# Substitutions in an antibody Fv against a Streptomyces family I36 peptidase inhibitor

The target was a peptidase inhibitor family I36 protein from Streptomyces: MHDVKRRVPLLVGAALLVGGASIPAQAVDTAPHTVRVAKGQGKEACSWGVVCLYENADRNNGANAPMLLTNQNIPRLGKYAFDNKAGSVCNHTTRPVRVYERAGYKGPSETVKPAGCKNVRASFDDKASSLRFTS

The starting Fv, numbered sequentially along each chain: VH: QVQLVESGGGVVQPGGSLRLSCAASGFTFSKYNMHWVRQVPGKGLEWVAIISDDGDNKYYADSVQGRFTISRDNSKKTLFLRMNSLRAEDTAVYYCAKSDEDGTYIAYWGQGTLVTVSS VL: DIQMTQSPSTLSASVGDRVTITCRASQGIGSYLAWYQQKPGKAPKLLIYKASSLQSGVPSRFSGSGSGTEFTLTITSLQPEDFATYYCQQYYNHYTFGQGTKVEIK

All structures and changes in binding were predicted by computation, and none was confirmed by measurement.

1. The first substitution was heavy-chain Gly103Arg, in CDR-H3, where the glycine had only grazed target Pro114. Next to the starting design, the variant was predicted to bind far worse. It gave no reliable pose, so I could only infer that the loop lacked room for arginine or needed glycine's backbone freedom.

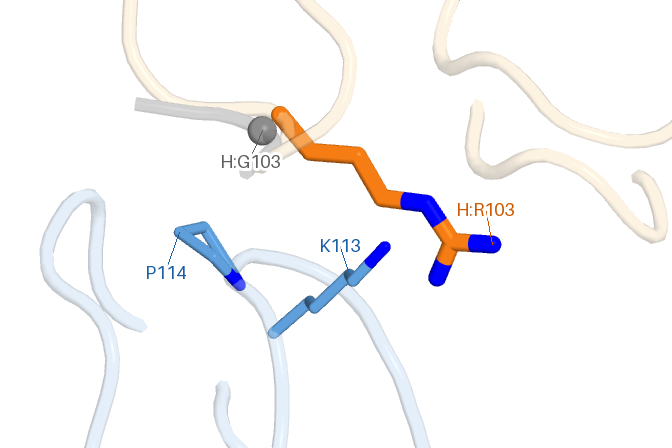
Heavy-chain Gly103Arg near target Lys113 and Pro114, with the old residue gray, the new one orange and the target's residues blue. The close-ups each come from a single predicted structure, whose polar contacts are dashed; only those that persist from model to model count as bonds in the text.

2. Heavy-chain Gly103Thr/light-chain Tyr32His changed the same glycine along with a CDR-L1 tyrosine that lay against target Arg95 and Ser135 and hydrogen-bonded to the Thr134 backbone. Modelling suggested much poorer binding than for the starting design. No dependable pose emerged, and either substitution could have been responsible.

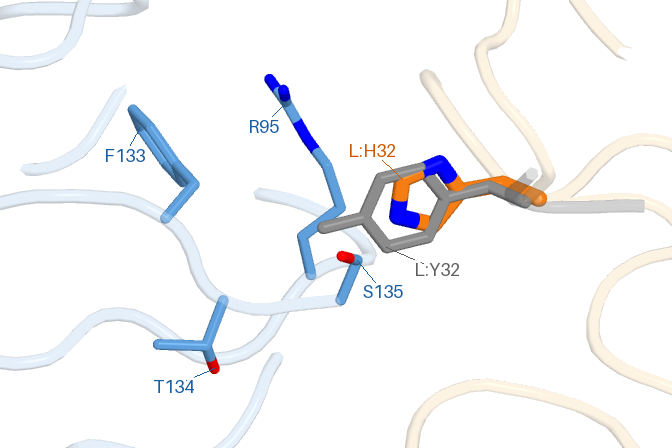
Light-chain Tyr32His with target Arg95, Phe133, Thr134 and Ser135.

3. In heavy-chain Thr104Lys/light-chain Asn93Tyr, the CDR-H3 threonine had rested on target Pro96 and Pro114, and the CDR-L3 asparagine had made a backbone hydrogen bond to target Thr94. Relative to the starting design, the pair weakened the predicted association. The lysine kept only Pro96, while the tyrosine retained the backbone bond and reached target Thr30 and Ala31. As the Fv shifted, light-chain Asp1 gained a backbone bond to target Asp29, and light-chain His94 lost its bond to target Trp48. Lysine may have suited the prolines poorly, but its effect was not isolated.

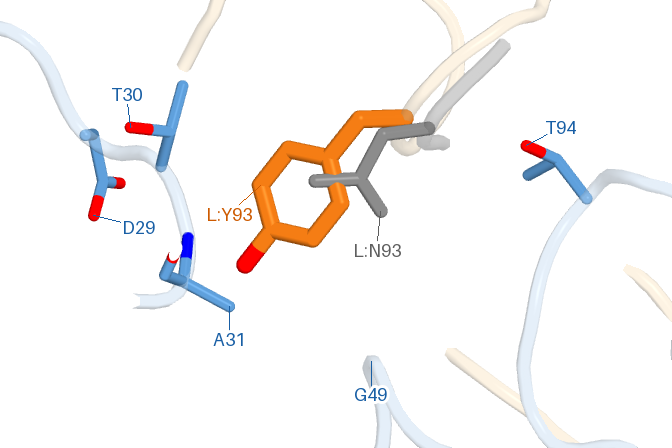
Light-chain Asn93Tyr with target Asp29, Thr30, Ala31 and Thr94.

4. Light-chain Tyr32Ser, made alone, replaced the ring that lay on target Arg95 and Ser135. The variant was expected to bind far worse than the starting design. It could not be placed reliably. Serine probably could not match a broad aromatic face against the arginine, and the histidine tried earlier may also have fallen short.

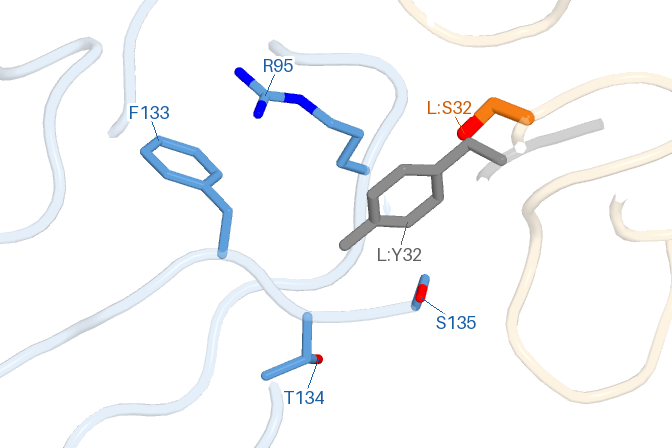
Light-chain Tyr32Ser with target Arg95, Phe133, Thr134 and Ser135.

5. Light-chain Tyr92His altered a CDR-L3 residue that leaned on target Arg95 and bonded through its backbone to Thr94 and Arg95. The calculation suggested poorer binding, leaving the starting design as the current lead. Histidine kept those contacts and added a hydrogen bond to Arg95, and in the shifted pose light-chain Gln27 bonded to the target Thr30 backbone. The extra bonds apparently did not make up for losing the larger ring.

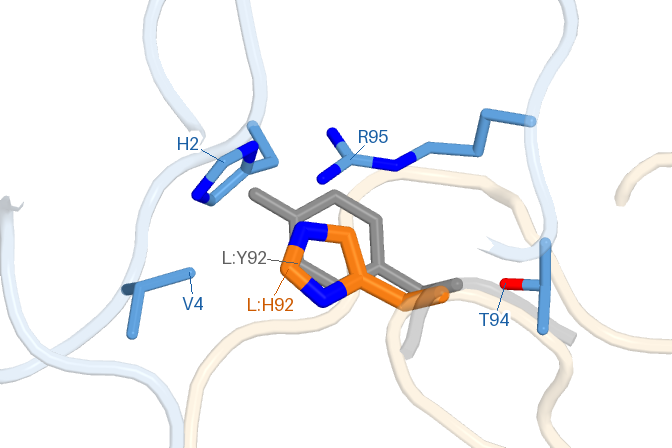
Light-chain Tyr92His with target His2, Val4, Thr94 and Arg95.

6. Heavy-chain Thr104Ser removed a methyl group from the residue resting on target Pro96 and Pro114. Relative to the current lead, it strengthened the predicted association and was carried forward. Serine stayed on Pro96 and hydrogen-bonded to the target Thr94 backbone, although the pose moved and light-chain His94 lost its bond to target Trp48. The smaller side chain probably let its hydroxyl approach the main chain more closely.

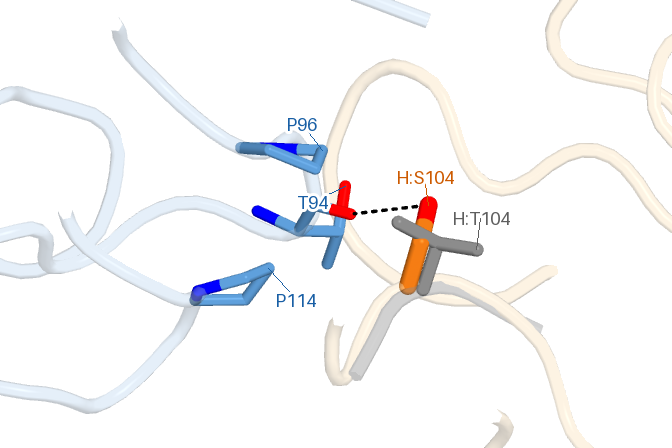
Heavy-chain Thr104Ser with target Thr94, Pro96 and Pro114.

7. Heavy-chain Tyr59Ala cut back a CDR-H2 side chain that sat against target Trp48. Next to the current lead, now carrying heavy-chain Ser104, the variant was predicted to bind worse. Alanine still touched the tryptophan, but a lone methyl presumably buried much less of its indole ring.

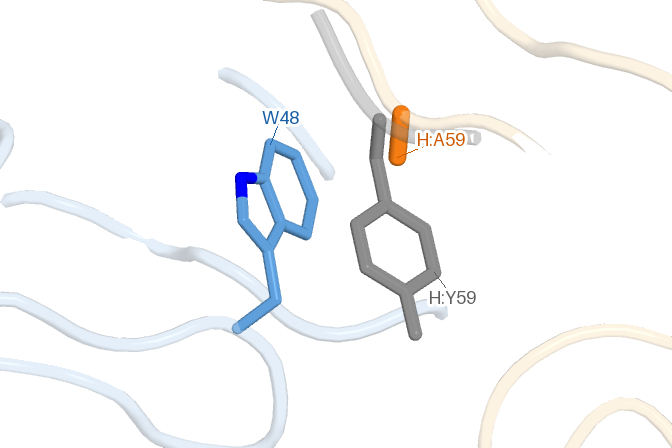
Heavy-chain Tyr59Ala with target Trp48.

8. Heavy-chain Asn57Met/light-chain His94Lys replaced a CDR-H2 asparagine that contacted target Ala115 and bonded to its backbone, and a CDR-L3 histidine that now only brushed target Trp48 and Thr94. Modelling suggested poorer binding than for the current lead. Methionine lay against target Lys43, His92 and Ala115 without the hydrogen bond, and lysine lay on Trp48. The pose shifted, adding contacts that included a salt bridge from heavy-chain Asp56 to target Arg59. Losing the bond to Ala115 may have outweighed these gains, though neither substitution was tested alone.

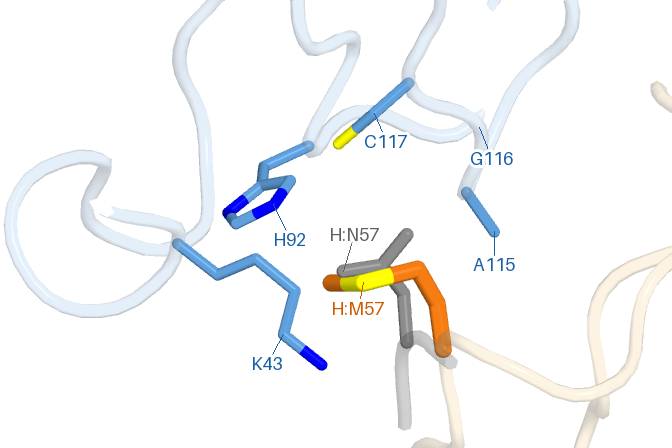
Heavy-chain Asn57Met with target Lys43, His92, Ala115 and Cys117.

9. Heavy-chain Ser52Asn enlarged a CDR-H2 residue in contact with target Ala115. It did not appreciably alter the predicted association relative to the current lead, and was not kept. Asparagine held the contact and added a hydrogen bond to the Ala115 backbone, which perhaps only repaid the cost of stripping water from the amide.

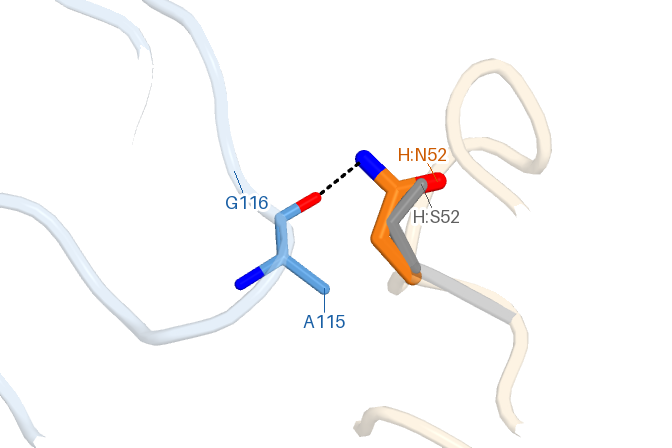
Heavy-chain Ser52Asn with target Ala115 and Gly116, the old binder superposed on the new pose.

10. Heavy-chain Asn33Asp/Gly103Ala changed a CDR-H1 asparagine bonded to the target Pro114 backbone, and the glycine that skimmed target Lys113 and Pro114. Next to the current lead, the variant was computed to bind far worse. There was no trustworthy pose to inspect. A charged aspartate cannot donate a hydrogen bond to a backbone carbonyl, but every variant lacking Gly103 had fared as badly, so either change could have done the damage.

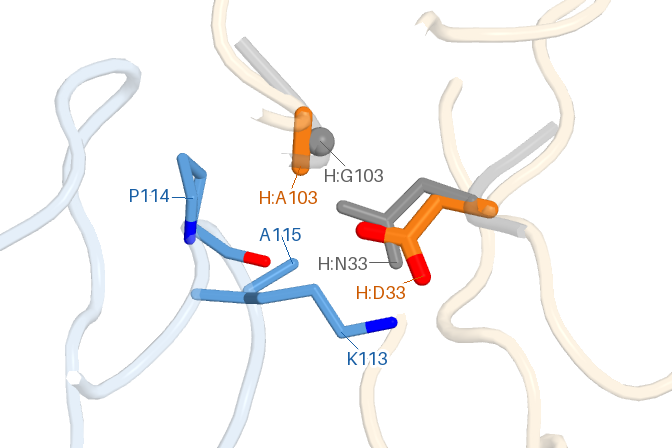
Heavy-chain Asn33Asp/Gly103Ala superposed on the earlier design's pose, with target Lys113, Pro114 and Ala115.

11. Heavy-chain Lys58Gln/Asp102Glu involved a CDR-H2 lysine with no persistent target contact and a CDR-H3 aspartate at the fringe of target Pro96, Lys113 and Pro114. The calculation suggested better binding, and both substitutions joined the current lead. The pose shifted, yet glutamine made no lasting contact, and glutamate only grazed the same residues plus target Ser135. The contacts did not explain the gain, and neither substitution could be credited separately.

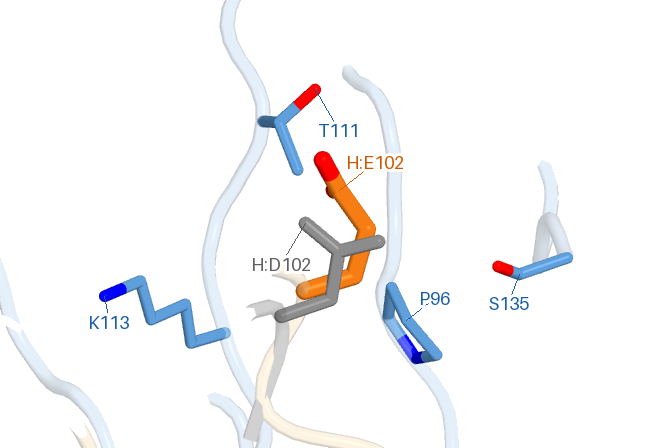
Heavy-chain Asp102Glu with target Pro96, Thr111, Lys113 and Ser135.

12. Light-chain Tyr95Gln replaced a CDR-L3 ring that pressed against target Thr94. Relative to the current lead, it weakened the modelled association. Glutamine still touched Thr94 and light-chain His94 gained a backbone bond to it, but heavy-chain Ser104 lost its own bond there. The ring may have helped brace both chains around that threonine.

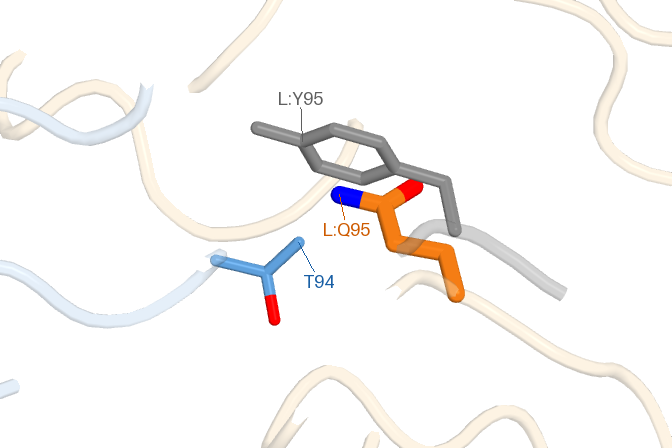
Light-chain Tyr95Gln with target Thr94.

13. Light-chain Asn93Gln lengthened the residue whose backbone bonded to target Thr94. The variant was predicted to bind about as well as the current lead, which stayed in place. In a shifted pose, glutamine only brushed target Ala31 and Thr94, suggesting that the original bond contributed little.

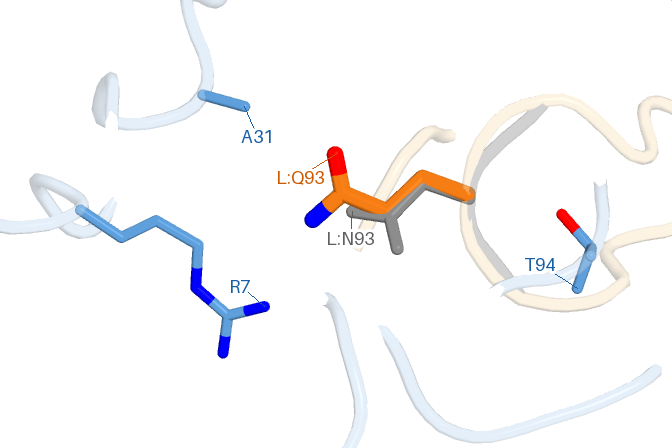
Light-chain Asn93Gln with target Arg7, Ala31 and Thr94, the old binder superposed on the new pose.

14. Heavy-chain Tyr59Leu exchanged the ring on target Trp48 for a branched aliphatic side chain. Modelling suggested better binding than for the current lead, and the substitution was kept. Leucine contacted target His92 and Ala115 as well as Trp48. Heavy-chain Trp47 and light-chain Tyr95 also closed onto Trp48, and light-chain His94 bonded to its backbone, while light-chain Lys50 left target Ser135. Leucine seemed to supply nonpolar bulk that alanine lacked, while leaving its neighbours more room than tyrosine had.

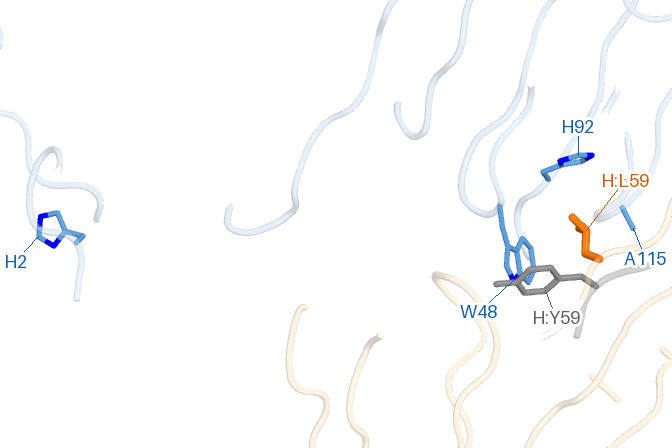
Heavy-chain Tyr59Leu with target His2, Trp48, His92 and Ala115.

The best design overall carried heavy-chain Lys58Gln/Tyr59Leu/Asp102Glu/Thr104Ser and an unchanged light chain. It was predicted to bind far better than the starting Fv, and its interface was modelled with confidence.

The final sequence: VH: QVQLVESGGGVVQPGGSLRLSCAASGFTFSKYNMHWVRQVPGKGLEWVAIISDDGDNQLYADSVQGRFTISRDNSKKTLFLRMNSLRAEDTAVYYCAKSDEEGSYIAYWGQGTLVTVSS VL: DIQMTQSPSTLSASVGDRVTITCRASQGIGSYLAWYQQKPGKAPKLLIYKASSLQSGVPSRFSGSGSGTEFTLTITSLQPEDFATYYCQQYYNHYTFGQGTKVEIK

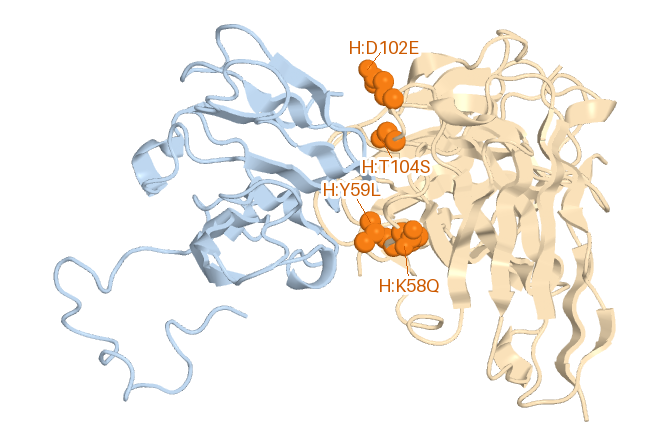
The whole final complex, with the target pale blue, the binder pale orange and the side chains that differ from the start as orange spheres.

Against this target, the predictions favored aromatic rings at light-chain 32, 92 and 95, around target Thr94 and Arg95, and a small hydroxyl at heavy-chain 104 to reach the Thr94 backbone. At target Trp48 they preferred a medium-sized nonpolar side chain, leucine, at heavy-chain 59. Along target Lys113 to Ala115, the best design kept hydrogen-bonding amides at heavy-chain 33 and 57, though neither was varied alone, and an untested salt bridge from heavy-chain Asp53. Heavy-chain Gln58 and Glu102 were favored as a pair.

The predictions argued against shrinking those light-chain tyrosines or cutting heavy-chain 59 down to alanine, and against replacing heavy-chain Gly103, although only arginine was tried there alone. Extra hydrogen bonds did not by themselves improve predicted binding.